The surface covered by this binder is a largely helical face of a bacterial mobilisation domain-containing protein, where leucines and aromatic side chains lie among polar and charged groups. The binder is a 76-residue miniprotein with three helices.

Target sequence: MAKRVRNIQLHFMVTEQERSFITEKMEQLGTKNLGAYLRKMAVDGYVIQLDLSDIRELVSLLRRTSNSLNQLTKRVHETGNIYGDDIEELRESFDKLWETADEILCRLSTI

Starting binder sequence: SEELRRVFKSALRVVLELVENGLDEEEAERANRIMGTLIELAEIIADGGNYEEFLDRLESELDEYEEFIEEKRRRR

Structure prediction before any mutation:
């Protein structure tokens, strides 16, 4: 008549690489109890709302800013001049990068 | 993770400083290199990969920038 506290089974498949990562993390914590580890991570773990579109927008902004910087660099090398409009455009790109990066990285740092 | 935020923001600040204070050939080369490492770092983060190697490389590039600025000050 004694009833088990944990009486519901969960089943899922993992790749060999995923199993290896789980083992590696368990070794870092010094535990060999897979069930306890997985329950702790799933129940007590932080639910991460990682919006991949925000991170990919950051990548896109970085690429555009890098392209603008590279083009400015080439113009300076070829002409010996720095143009104010080019600097303003680059600064606007950096301001946007700074705001986007700060928001995303701040969320990642709270994990 | 806090180290990631700190290093990323420091790299952006350095690139902005290089742009604002002039872009000679050495400064342009460093700014482009740092931007390249930032792009690679952001791509690895977006793919959920291990970014520690790129973070270390970015920190090394920032250290090289500090040495570069110190040498420029001595020449003046």
């Amino acid at each position: 008549m004694a009833k088990r506290v944990r009486n519901i089974q969960l089943h899922f498949m993992v790749t060999e690489q995923e199993r290896s990562f789980i083992t590696e993390k368990m070794e870092q914590l010094g535990t060999k109890n897979l069930g306890a580890y997985l329950r702790k991570m799933a129940v007590d773990g932080y639910v991460i709302q990682l919006d991949l579109s925000d991170i990919r927008e950051l990548v896109s902004l970085l690429r555009r800013t890098s392209n603008s910087l590279n083009q400015l660099t080439k113009r300076v090398h070829e002409t010996g001049n720095i143009y104010g409009d080019d600097i303003e455009e680059l600064r606007e790109s950096f301001d946007k990068l700074w705001e986007t990066a700060d928001e995303i990285l701040c969320r990642l740092s709270t994990i | 993770s806090e180290e990631l935020r700190r290093v990323f923001k420091s790299a952006l600040r350095v690139v902005l400083e290089l742009v604002e204070n002039g872009l000679d050939e050495e400064e342009a080369e460093r700014a482009n290199r740092i931007m390249g490492t930032l792009i690679e770092l952001a791509e690895i983060i977006a793919d959920g990969g291990n970014y520690e190697e790129f973070l270390d490389r970015l920190e090394s590039e920032l250290d090289e920038y500090e040495e570069f600025i110190e040498e420029k000050r001595r020449r003046r």

All structures and binding effects described here come from computation rather than experiment. Each step makes substitutions in the parent sequence, meaning the best design so far, and is judged against it.

The first step changes binder arginine 5 to asparagine and methionine 35 to alanine. Arg5, in helix 1, forms a salt bridge with target Asp102 and touches Leu105 and Cys106; Met35, in helix 2, lies against target Leu62, Thr65 and Ser66. The variant's predicted affinity comes out far behind that of the parent sequence. No reliable complex emerges. Shortening both side chains probably weakens the hold of both helices, though their shares cannot be separated.

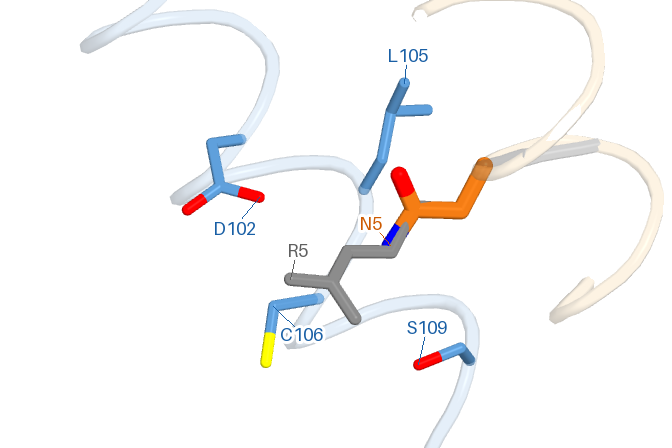
Arginine 5 to asparagine, overlaid on the parent pose near target Asp102, Leu105 and Cys106, with the old side chain gray, the new one orange and target residues blue. In every panel, a dashed line is a polar contact in that particular model; the discussion ignores those that don't recur across predictions.

The second step alters binder helix 2: glutamate 27 to isoleucine, threonine 37 to serine and isoleucine 45 to valine. Only Ile45 has a steady partner, target Ile55. Here the substitutions lower predicted binding. Val45 only grazes target Ile55 and Leu108, so its shorter reach may be responsible, despite new contacts from binder Leu16 to target Arg91 and binder Leu23 to target Ile82.

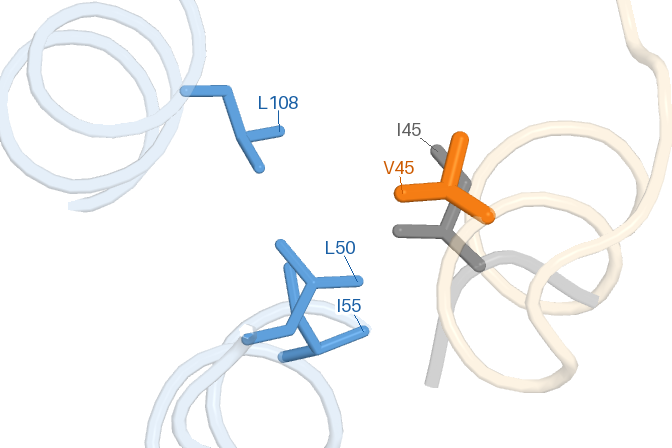
Isoleucine 45 to valine, near target Leu50, Ile55 and Leu108.

Next, binder arginine 13 changes to isoleucine and isoleucine 39 to leucine. Arg13 in helix 1 brushes target Trp98, while Ile39 in helix 2 rests on target Leu62 and Arg63. As a result, modelled affinity decreases. Ile13 settles against target Trp98, but Leu39 trades target Leu62 for Val59, and binder Leu4 loses target Leu105. Leucine and isoleucine differ only in branching, so shape may matter at position 39.

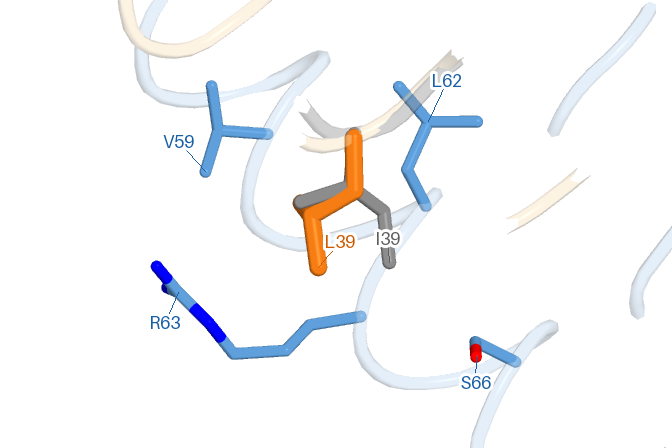
Isoleucine 39 to leucine, near target Val59, Leu62 and Arg63.

The fourth step takes binder leucine 12 to serine and glutamate 43 to leucine. Leu12 in helix 1 nestles among target Phe94, Leu97 and Trp98; Glu43 in helix 2 touches target Val59 and pairs with the charge of Arg63. Set against the parent sequence, this variant falls far behind in computed affinity, with no dependable binding arrangement. A small polar serine would leave that hydrophobic cluster poorly covered, a plausible cause, although position 43 may contribute.

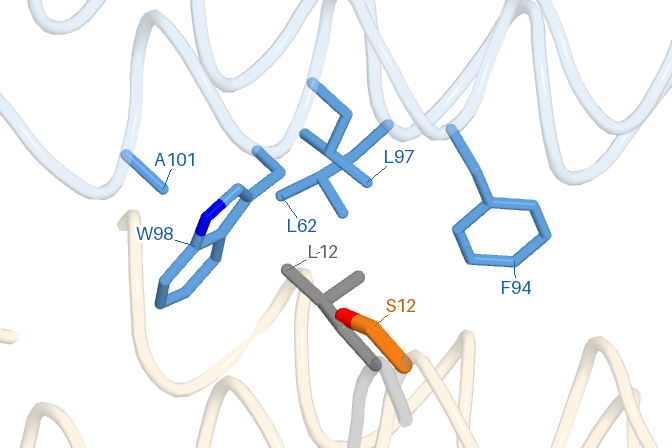
Leucine 12 to serine, near target Phe94, Leu97 and Trp98.

The fifth step changes binder valine 15 to threonine and asparagine 32 to leucine. Val15 in helix 1 contacts target Phe94, and Asn32 in helix 2 touches target Leu69 while hydrogen bonding to Thr73. Here the pair raises predicted binding, and both substitutions enter the parent sequence. Thr15, close to valine in shape, stays on target Phe94. Leu32 gives up the hydrogen bond and lies against target Leu69 and Asn70. Nonpolar burial may outweigh the lost bond, though neither substitution is tested alone.

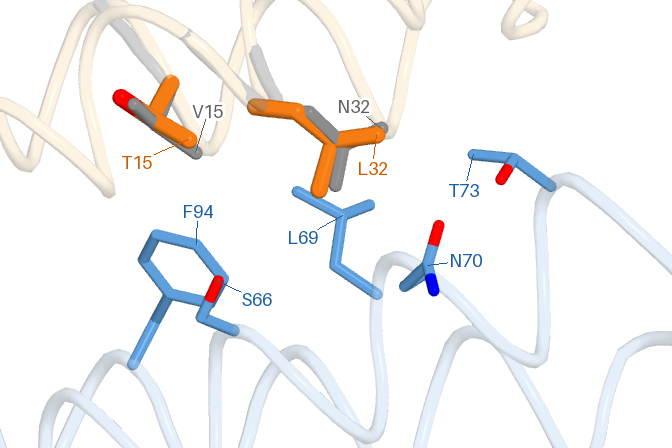
Asparagine 32 to leucine and valine 15 to threonine, near target Leu69, Asn70, Thr73 and Phe94.

In the sixth step, binder leucine 16 goes to methionine and tyrosine 65 to aspartate. Leu16 in helix 1 touches target Phe94; Tyr65 in helix 3 has no lasting target contact. Expected affinity increases as a result, and both are carried forward. Met16 spans target Leu90, Arg91 and Phe94, while target Leu62 gains contact with binder Phe8 and loses it with binder Met35. The long, flexible methionine may follow this surface better, although an indirect effect of Asp65 remains possible.

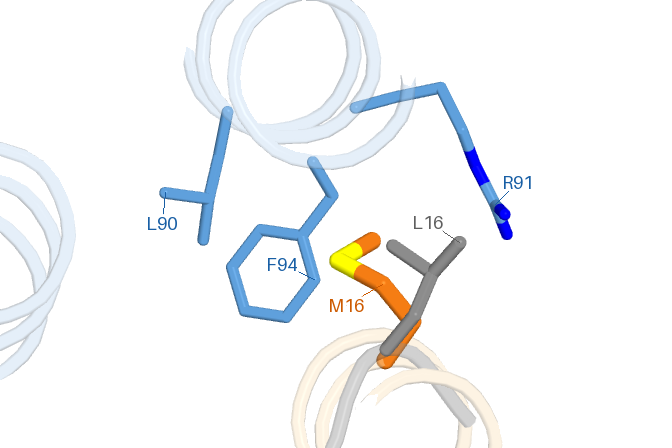
Leucine 16 to methionine, near target Leu90, Arg91 and Phe94.

The seventh step changes binder isoleucine 39 to serine and glutamate 43 to isoleucine. Ile39 meets target Leu62 and Arg63, and Glu43 meets target Val59 and bridges to Arg63. The variant's predicted affinity comes out behind the parent's. Ser39 makes only faint contact with target Leu62 and Ser66; Ile43 keeps target Val59 but cannot form a salt bridge. Weaker packing from position 39 would agree with the third step, but the lost charge could also count.

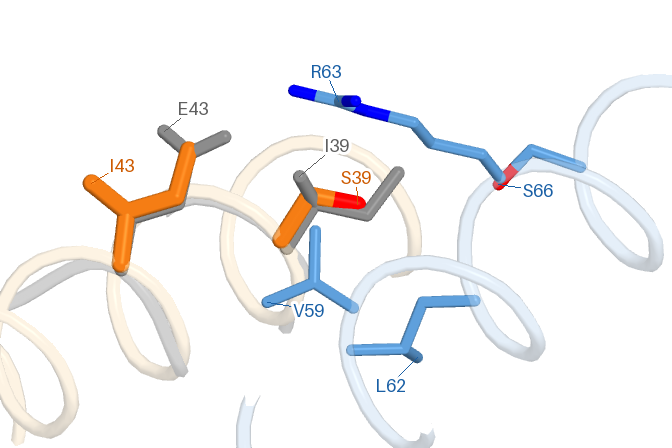
Isoleucine 39 to serine and glutamate 43 to isoleucine, near target Val59, Leu62, Arg63 and Ser66.

The eighth step combines binder arginine 5 to isoleucine, lysine 9 to tryptophan and methionine 35 to alanine. Both basic residues pair with target Asp102, Arg5 also touching target Leu105 and Cys106, and Lys9 target Trp98. Met35 lies on target Thr65, Ser66 and Phe94. Here the substitutions sharply lower modelled binding, and the binder cannot be placed with confidence. As in the first step, removing positive charge near target Asp102 while truncating binder Met35 seems costly.

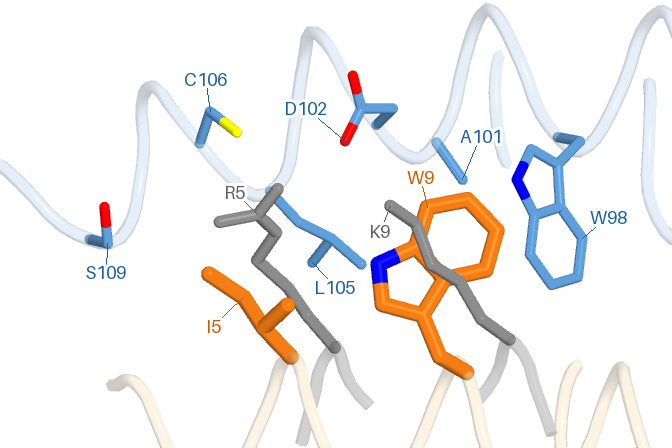
Lysine 9 to tryptophan and arginine 5 to isoleucine, near target Trp98, Asp102 and Leu105.

Binder leucine 23 then changes to isoleucine, and leucine 38 to phenylalanine. Leu23, in the loop after helix 1, touches target Leu72 and Thr73; Leu38 in helix 2 touches target Leu62. As a result, computed affinity decreases greatly. There is no trustworthy complex to explain why. Both replacements are hydrophobic, which suggests a problem of fit, from branching near the loop's backbone or from the bulkier ring.

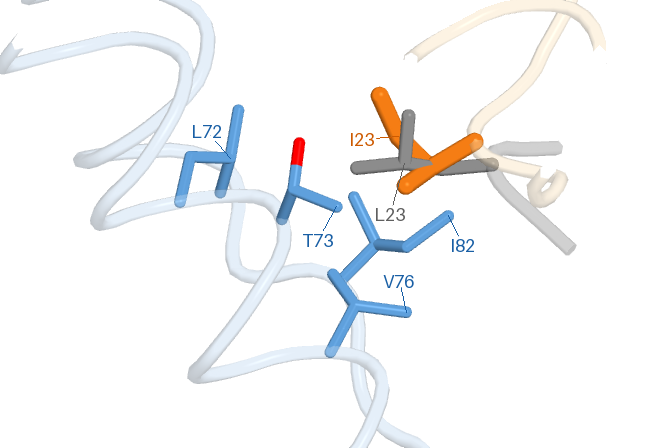
Leucine 23 to isoleucine, near target Leu72, Thr73, Val76 and Ile82.

The tenth step takes binder glutamate 20 to alanine and leucine 23 to alanine. Glu20 in helix 1 forms a salt bridge with target Arg91, and Leu23 covers target Leu72 and Thr73. In predicted affinity, the variant trails the parent sequence. Ala20 just reaches target Ile87, Ala23 just reaches target Val76, and binder Leu12 loses target Phe94. Methyl groups are probably too small to secure this end of the interface.

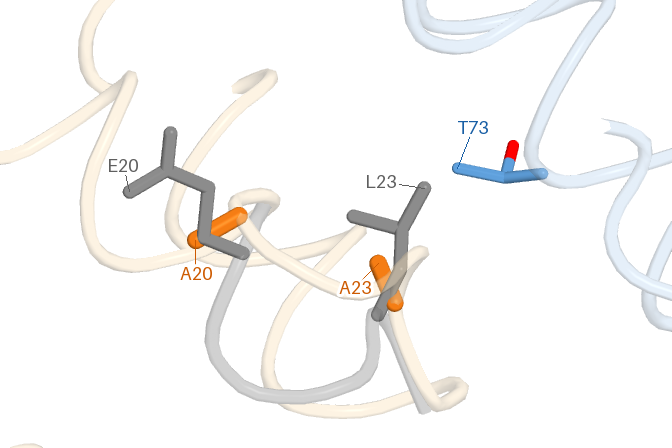
Leucine 23 to alanine and glutamate 20 to alanine, with the parent binder overlaid on the new pose, near target Thr73.

The eleventh step repeats binder leucine 23 to alanine, now with alanine 28 to leucine and isoleucine 45 to asparagine. Ala28 in helix 2 shares target Thr73 with Leu23, and Ile45 lightly touches target Ile55 and Leu108. Here the combination lowers expected binding severely, leaving no well-defined pose. Crowding at position 28 or polarity at 45 may compound the loss of the loop leucine.

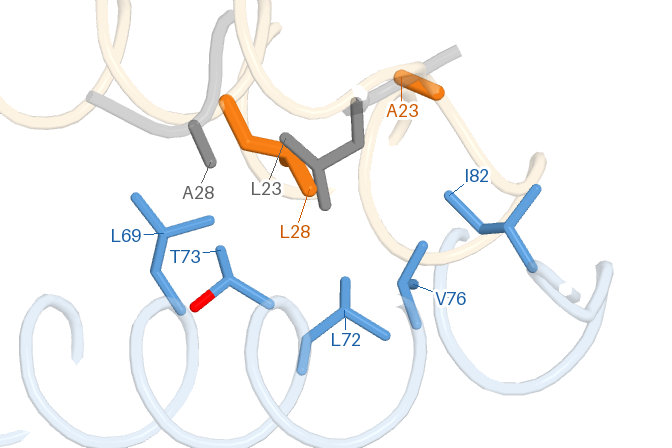
Leucine 23 to alanine and alanine 28 to leucine, overlaid on the parent pose near target Leu69, Leu72 and Thr73.

The twelfth step changes binder leucine 4 to phenylalanine, methionine 16 to arginine and glutamate 43 to leucine. Leu4 in helix 1 contacts target Leu105; Met16 covers target Leu90, Arg91 and Phe94; Glu43 meets target Val59 and Arg63. As a result, predicted affinity drops steeply, and the binder's placement becomes uncertain. Arg16 would bring positive charge to a hydrophobic patch beside target Arg91, a likely penalty, though the other substitutions may add to it.

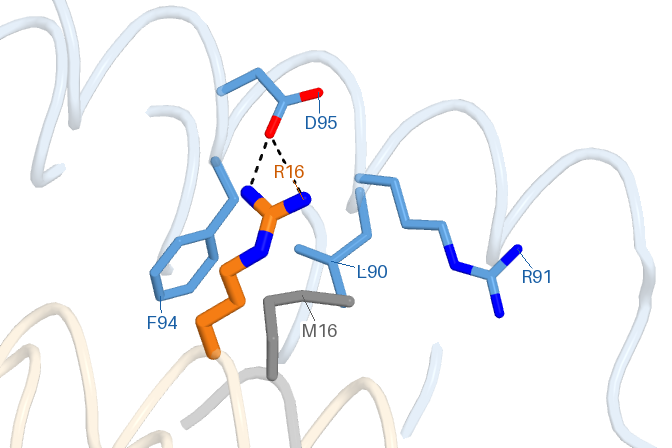
Methionine 16 to arginine, near target Leu90, Arg91, Phe94 and Asp95.

The thirteenth step falls within binder helix 2: alanine 28 to serine, threonine 37 to serine and alanine 42 to methionine. Ala28 rests on target Thr73, Thr37 has no steady partner, and Ala42 scarcely reaches target Ile55, Val59 and Leu62. The variant's computed affinity comes out ahead, and it becomes the parent sequence. Ser28 keeps target Thr73, and Ser37 still lacks a partner. Met42 now lies against target Leu58 and Leu105, and binder Phe8 gains target Trp98. Filling spare hydrophobic space is the likeliest explanation, though Met42 is not tested separately.

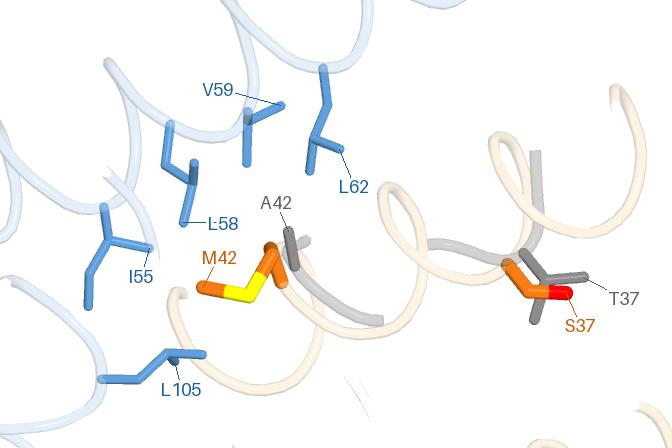
Alanine 42 to methionine and threonine 37 to serine, with target Ile55, Leu58, Leu62 and Leu105.

The fourteenth step changes binder leucine 32 to glutamate and glutamate 43 to lysine. Leu32 contacts target Leu69 and Asn70, and Glu43 pairs with target Arg63. Here the substitutions keep predicted binding roughly steady, and the parent sequence is retained. Glu32 only skims target Asn70, and Lys43 sits near the like charge of target Arg63. Binder Leu23 and Ser28 lose target Thr73, while Leu23 gains target Leu69 and binder Met42 gains target Val59. These contacts do not readily explain the tolerance, but they suggest that neither original side chain is essential.

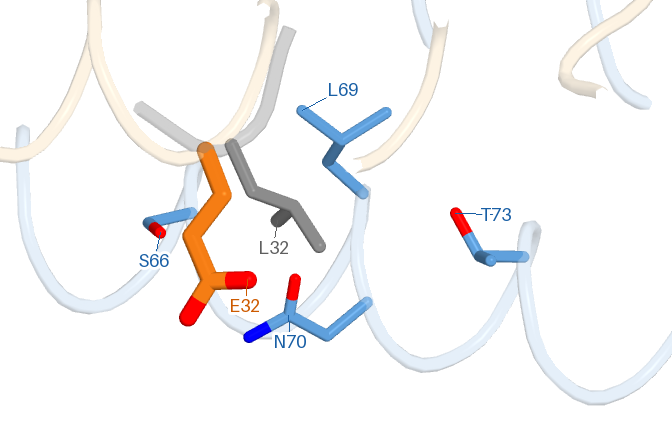
Leucine 32 to glutamate, near target Ser66, Leu69, Asn70 and Thr73.

In the fifteenth step, binder glutamate 3 goes to glutamine and valine 14 to alanine. Neither helix 1 residue steadily touches the target. Modelled affinity approximately holds, and the substitutions are not kept. The new residues also lack target partners, which probably accounts for the indifference.

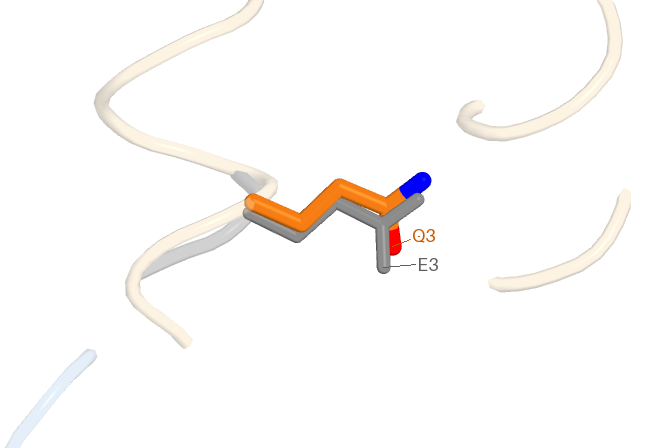
Glutamate 3 to glutamine, with no target residue close enough to be drawn.

The sixteenth step changes binder isoleucine 45 to alanine, leucine 58 to phenylalanine and glutamate 67 to arginine. Ile45 grazes target Ile55 and Leu108; the others, in helix 3, make no steady target contact. Predicted affinity comes out about even, so the parent sequence stands. Ala45 brushes target Leu50 and Ile55, and the helix 3 replacements remain unengaged. Binder Phe8 gains target Leu97 as binder Met42 loses target Leu58. Position 45 appears peripheral here, which cautions against blaming valine alone in the second step.

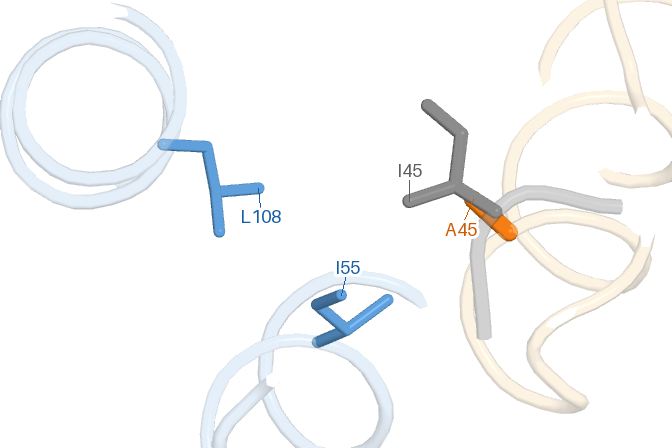
Isoleucine 45 to alanine, near target Ile55 and Leu108.

The best design is that of the thirteenth step, carrying Thr15, Met16, Ser28, Leu32, Ser37, Met42 and Asp65. Its interface is confidently modelled, and it is predicted to bind far better than the starting design.

Final binder sequence: SEELRRVFKSALRVTMELVENGLDEEESERALRIMGSLIELMEIIADGGNYEEFLDRLESELDEDEEFIEEKRRRR

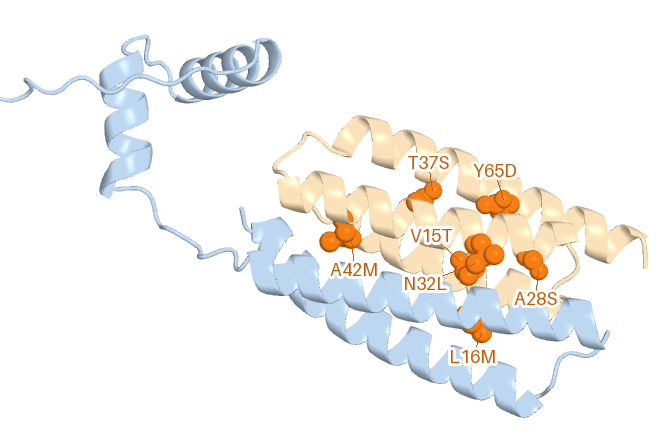
The whole final complex, with the target pale blue, the binder pale orange and side chains that differ from the start as orange spheres.

The predictions favor a binder that lays two helices of closely fitted hydrophobic side chains along this target. On binder helix 1, Leu4, Phe8, Leu12, Thr15, Met16 and Val19 cover the target strip from Leu90 to Leu105, flanked by salt bridges from binder Arg5 to target Asp102 and binder Glu20 to target Arg91. The binder's loop is best served by leucine at 23. Its second helix favors a small residue at 28, methionines at 35 and 42, and Leu38 and Ile39 against target Leu62. Binder positions 32, 43 and 45 accept some changes, as do the tested sites in helix 3.

Because the substitutions come in groups, these preferences remain inferences. They argue against shrinking binder residues 12, 23, 35 or 39, placing positive charge at 16, or removing it near target Asp102, and against assuming that one hydrophobic shape can stand in for another.